Mutating a nanobody against nuclear receptor 2C2-associated protein

The site on this target, nuclear receptor 2C2-associated protein from Mortierellaceae, posed a problem of mixed chemistry. Glutamates and other polar residues on loops lay alongside leucine, tyrosine and phenylalanine side chains. A binder had to cover the nonpolar surfaces while supplying partners for the charged and polar groups that it shielded from water.

The target sequence, possibly one domain of the protein, was: MTSLLNTDCRIKVSSVLNRETALYGKQFLTDDSEETCWNSESGSPQFIVMDFGRKVQVETIQLMFQGGFQVPETQGMTTSRVKIIFESSTDFFGRITIYKLDILGHDV

The starting binder, a nanobody (VHH) of 113 residues, was: QVQLQESGGGLVQPGGSLRLSCAASGTIVSTSDMGWYRQAPGKERELVASILDRGAIYYAESVEGRFTISRDNVKNTLYLQMNSLKPEDTAMYYCRDIPANSWGQGTQVTVSS

Residues are numbered sequentially along each chain, not by an antibody scheme. All structures and changes in binding described here came from computational prediction, and none was measured in the lab.

In the starting model, the nanobody gathered around the target's helical stretch of A22, L23 and Y24. Its framework and CDR1 contributed there, CDR2 extended toward the target's E34 and E35, and CDR3 reached the target's F93. Each round tested a mutation on the working design, the best sequence up to that point, and was judged against it.

Round 1 tested Y58→W in CDR2, and the modelled interaction got weaker. The binder's tyrosine had rested against the target's A22 and L23, whereas the tryptophan variant could not be placed on the target reliably. Tryptophan is also aromatic, but it is larger and lacks the hydroxyl, so the fit at this edge of the helix may have depended on tyrosine's particular shape. Y58 stayed.

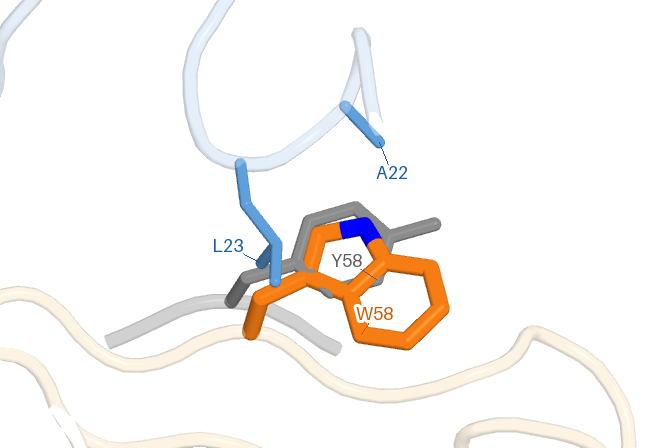
Y58→W beside the target's A22 and L23, with the old side chain in gray, the new one in orange and target residues in blue. Only one of the repeated predictions is pictured each time, with dashes for its possible hydrogen bonds; only those that persist from model to model count as bonds in the text.

Round 2 tested P99→I in CDR3, and computed binding went up. The proline had lain against the target's F93. Isoleucine kept that contact and also reached the target's R95. A branched hydrocarbon side chain suits both an aromatic ring and the aliphatic stem of an arginine, and removing proline may also have let the loop settle more comfortably. I99 entered the working design.

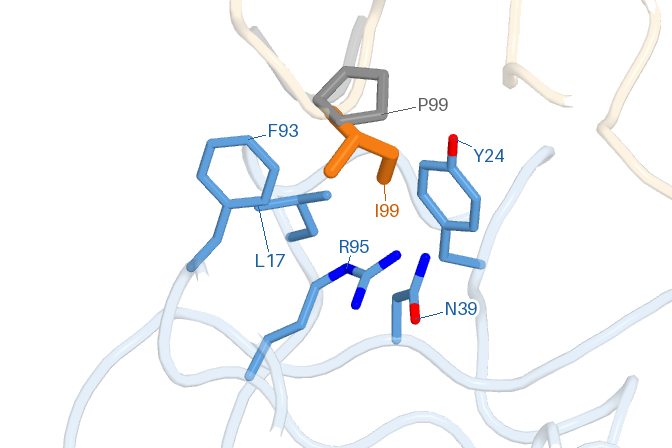
P99→I with the target's F93, R95 and neighboring residues.

In round 3, S50→N in CDR2 made the modelled interface deteriorate sharply. The small serine had sat against the target's L23, and with asparagine no dependable complex was predicted. A bulkier, strongly polar amide was probably hard to accommodate against a leucine, which offers it no side-chain hydrogen bonds. The serine was kept.

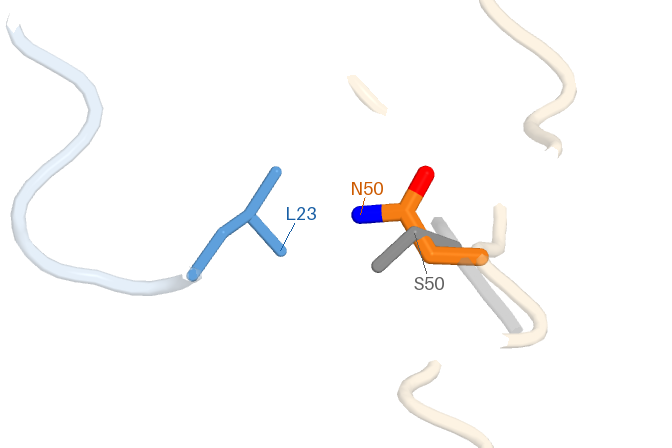
S50→N next to the target's L23.

Round 4 tried D33→F in CDR1, which ranked far worse. The aspartate had both touched the target's Y24 and formed a hydrogen bond with it, while the phenylalanine variant had no trustworthy placement. Two aromatic rings can stack well, but this exchange removed a hydrogen-bonding group and added considerable bulk, and either could have caused the loss. D33 remained.

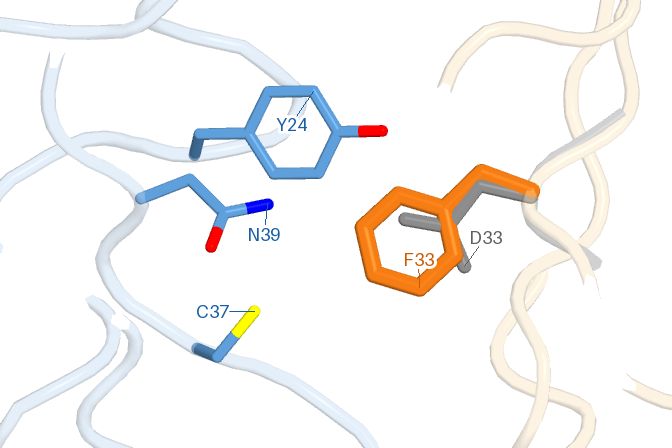
D33→F, laid onto the earlier design's pose, near the target's Y24, C37 and N39.

With R54→M in CDR2, in round 5, computed binding fell steeply. The arginine had made hydrogen bonds to the backbone of the target's E34 and Q66 while lying against the target's E35 and Y99. The methionine variant's position on the target was uncertain. Methionine resembles arginine's long, flexible stem but lacks its charged, hydrogen-donating tip, which suggested that nonpolar contact was not enough here. The mutation was dropped.

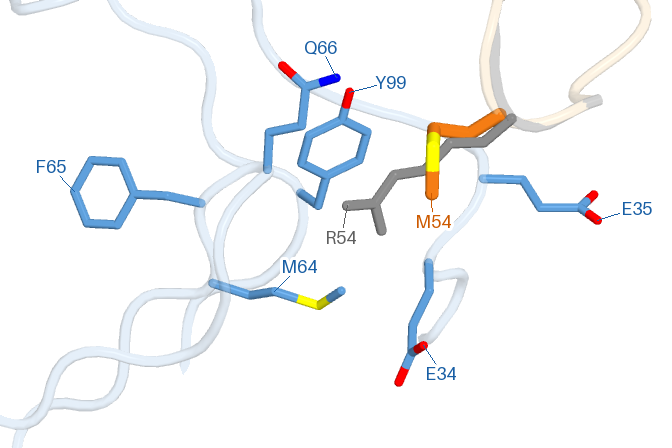
R54→M among the target's E34, E35, Q66 and Y99.

Round 6 introduced A56→L, also in CDR2, and the modelled interaction became much weaker. Alanine's methyl group had been in contact with the target's E35, and the leucine variant yielded no reliable binding arrangement. The larger nonpolar side chain may have crowded the glutamate or cut its carboxylate off from water. The working design kept A56.

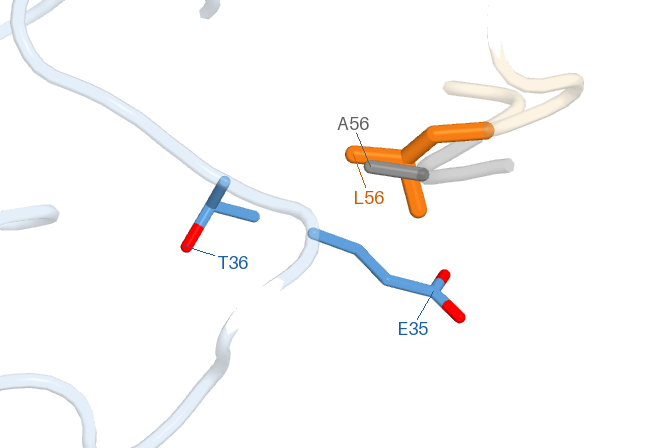
A56→L beside the target's E35 and T36.

In round 7, A100→T in CDR3 improved the modelled interface. Both alanine and threonine only grazed the target's F93, so the position's own contacts did not explain the gain. The visible change was next door, where the binder's I99 gave up its packing against the target's R95 and formed a backbone hydrogen bond to that residue instead. Threonine's branched side chain may have nudged the loop into a more favorable shape. T100 was carried forward alongside I99.

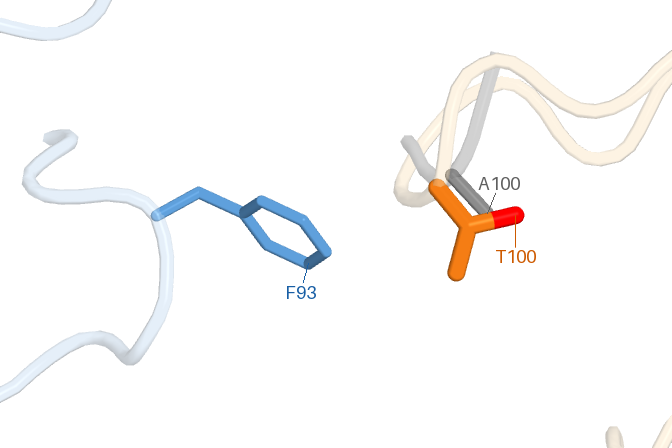
A100→T near the target's F93.

Round 8 tested I99→S, and the variant ranked worse. Serine preserved the backbone hydrogen bond to the target's R95, which needs no particular side chain, but lost the contact with the target's F93. A short polar residue presumably left bare some of the ring that isoleucine had covered. I99 was retained.

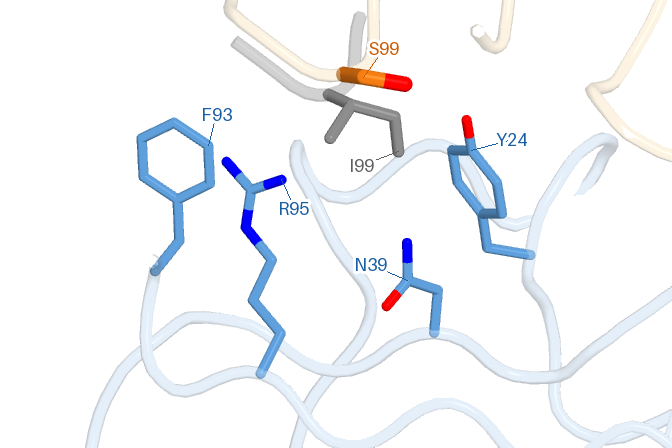
I99→S with the target's F93, R95 and nearby Y24 and N39.

Round 9 tried Y58→L, and computed binding dropped a long way. The nanobody adopted a different pose, in which the leucine touched the target's I61 instead of the A22 and L23 that tyrosine had covered. That contact therefore belonged to another, poorer arrangement and was no addition to the existing interface. Taken with the tryptophan result, this suggested that neither an aromatic ring nor a nonpolar surface was sufficient in itself. Tyrosine stayed.

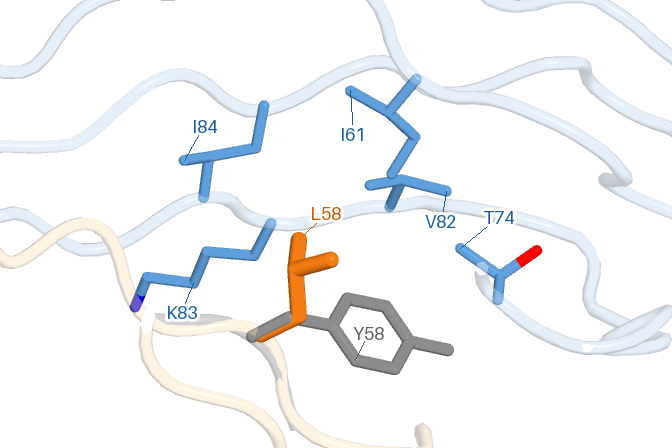
Y58→L, with the old binder laid onto the new pose, near the target's I61, T74, V82, K83 and I84.

In round 10, R54→E left the modelled interaction far weaker. No credible complex was predicted, so nothing could be seen to replace arginine's hydrogen bonds to the backbone of the target's E34 and Q66. Glutamate cannot normally donate such bonds, and its negative charge was probably unwelcome near the target's E34 and E35. R54 was kept.

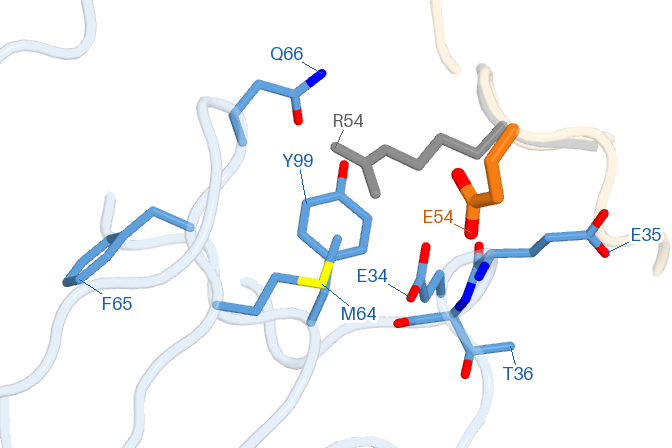
R54→E, laid onto the earlier design's pose, among the target's E34, E35, Q66 and Y99.

Round 11 tested R96→F in CDR3, and the modelled interface deteriorated badly. The arginine had formed a salt bridge with the target's E20, and the phenylalanine variant could not be positioned with any certainty. An uncharged ring offers a carboxylate no comparable partner, so losing the ion pair was a likely cause, although the change of shape could have contributed. The arginine remained.

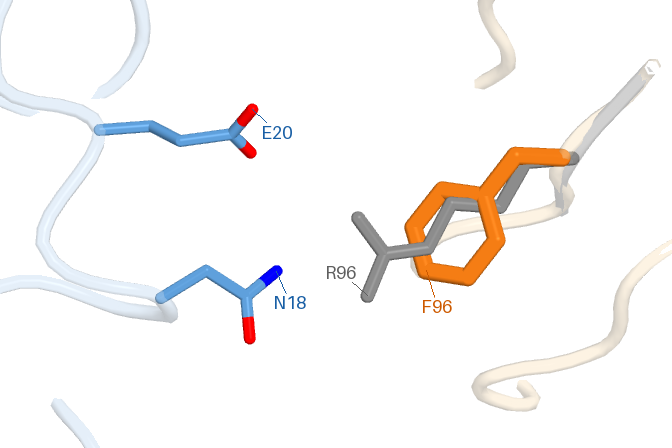
R96→F, laid onto the earlier design's pose, beside the target's N18 and E20.

The mutation in round 12, R54→G, ranked far below the working design. Glycine removed the whole side chain, both the stem that could lie along the target's E35 and Y99 and the tip that could bond to the target's backbone. The predicted placement was again unreliable. Since glycine adds no bulk, the loss pointed to missing interactions, or a looser loop, more than to crowding. It was discarded.

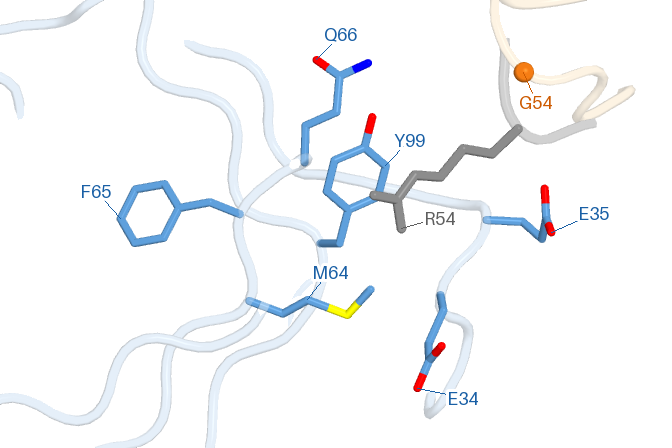
R54→G with the target's E34, E35, Q66 and Y99.

Round 13 tried I99→P, restoring the original residue now that T100 was present, and computed binding went down markedly. Proline kept both the contact with the target's F93 and the backbone hydrogen bond to the target's R95, so the contacts did not account for the drop. Its rigid ring may have constrained CDR3 unfavorably. Because serine had lost the F93 contact and yet suffered less, touching that ring could not be all that mattered at this position. Isoleucine stayed.

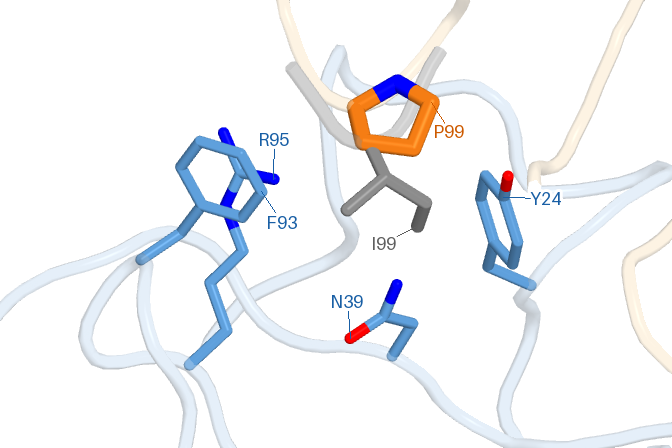
I99→P near the target's F93, R95, Y24 and N39.

In round 14, R54→K made the modelled interaction much weaker. Lysine preserved the positive charge, yet the variant had no dependable placement on the target. Arginine's longer, flat guanidinium group can donate hydrogen bonds in several directions, and lysine's compact amine probably could not span the backbone of the target's E34 and Q66 in the same way. Charge alone appeared insufficient, and R54 was retained.

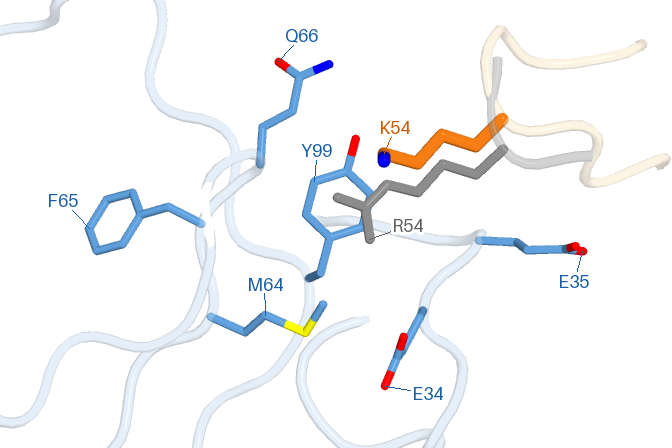
R54→K among the target's E34, E35, Q66 and Y99.

Round 15 tested D53→R in CDR2, and the modelled interface improved. The aspartate had only brushed the target's Q66. Arginine came lightly into contact with the target's N39, Q66 and Y99, but made no hydrogen bond or salt bridge, so the contacts explained little. Exchanging a negative charge for a positive one may have suited this glutamate-bearing part of the target. R53 joined I99 and T100 in the working design.

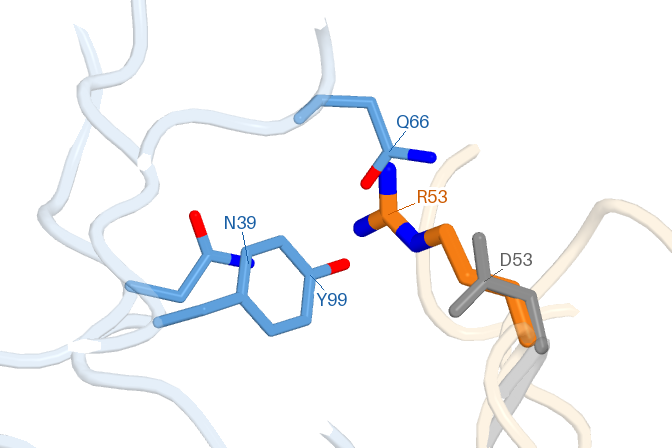
D53→R near the target's N39, Q66 and Y99.

Round 16 tested R54→E again, now beside R53, and it ranked far worse. This time the glutamate was modelled at the site, lying against the target's E35 and Y99 and forming a hydrogen bond with that tyrosine. The bonds to the backbone of the target's E34 and Q66 were gone, however, and an acid now sat against an acid. Neither the new hydrogen bond nor the neighboring arginine made up for the change, so R54 stayed.

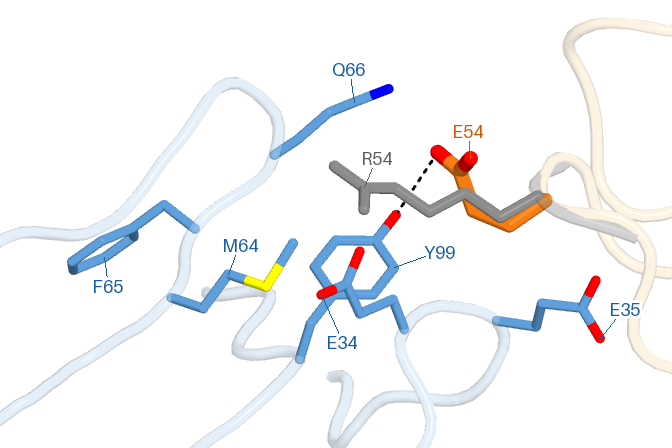
R54→E with the target's E34, E35, Q66 and Y99.

The best design overall carried D53→R/P99→I/A100→T and ranked far better than the start, with moderate confidence in its predicted interface. It preserved the original contacts, and its T100 now rested more fully against the target's F93.

Its sequence was: QVQLQESGGGLVQPGGSLRLSCAASGTIVSTSDMGWYRQAPGKERELVASILRRGAIYYAESVEGRFTISRDNVKNTLYLQMNSLKPEDTAMYYCRDIITNSWGQGTQVTVSS

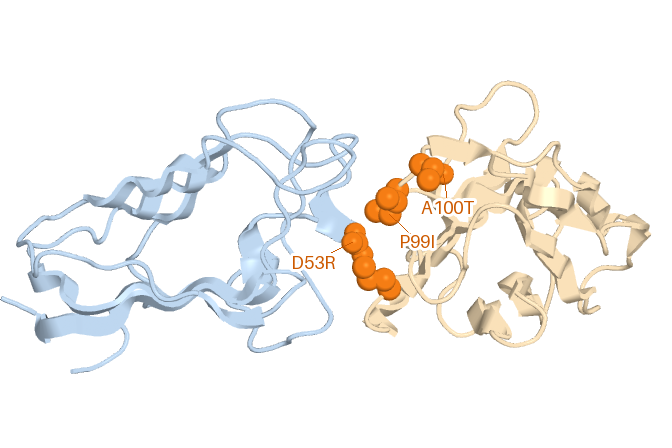
The whole final complex, with the target in pale blue, the binder in pale orange and the side chains that differ from the start as orange spheres.

For this target, the predictions favored a binder with specific polar partners: R54 for the backbone of the target's E34 and Q66, R96 for the target's E20, and D33 for the target's Y24. They preferred the small binder residues S50 and A56 against the target's L23 and E35, respectively, and the binder's Y58 over the target's A22 and L23. The binder's Y37 also hydrogen-bonded to the target's E20, and its L47, L52 and I98 covered the target's L23 and Y24, but these positions were never varied.

Gains in computed binding came from the branched I99 and T100 beside the target's F93 and from a positive residue at binder position 53. The predictions argued against added bulk at binder positions 50 and 56, phenylalanine in place of the charged residues at 33 and 96, tryptophan or leucine at 58, serine or proline at 99, and every tested replacement for R54, even lysine.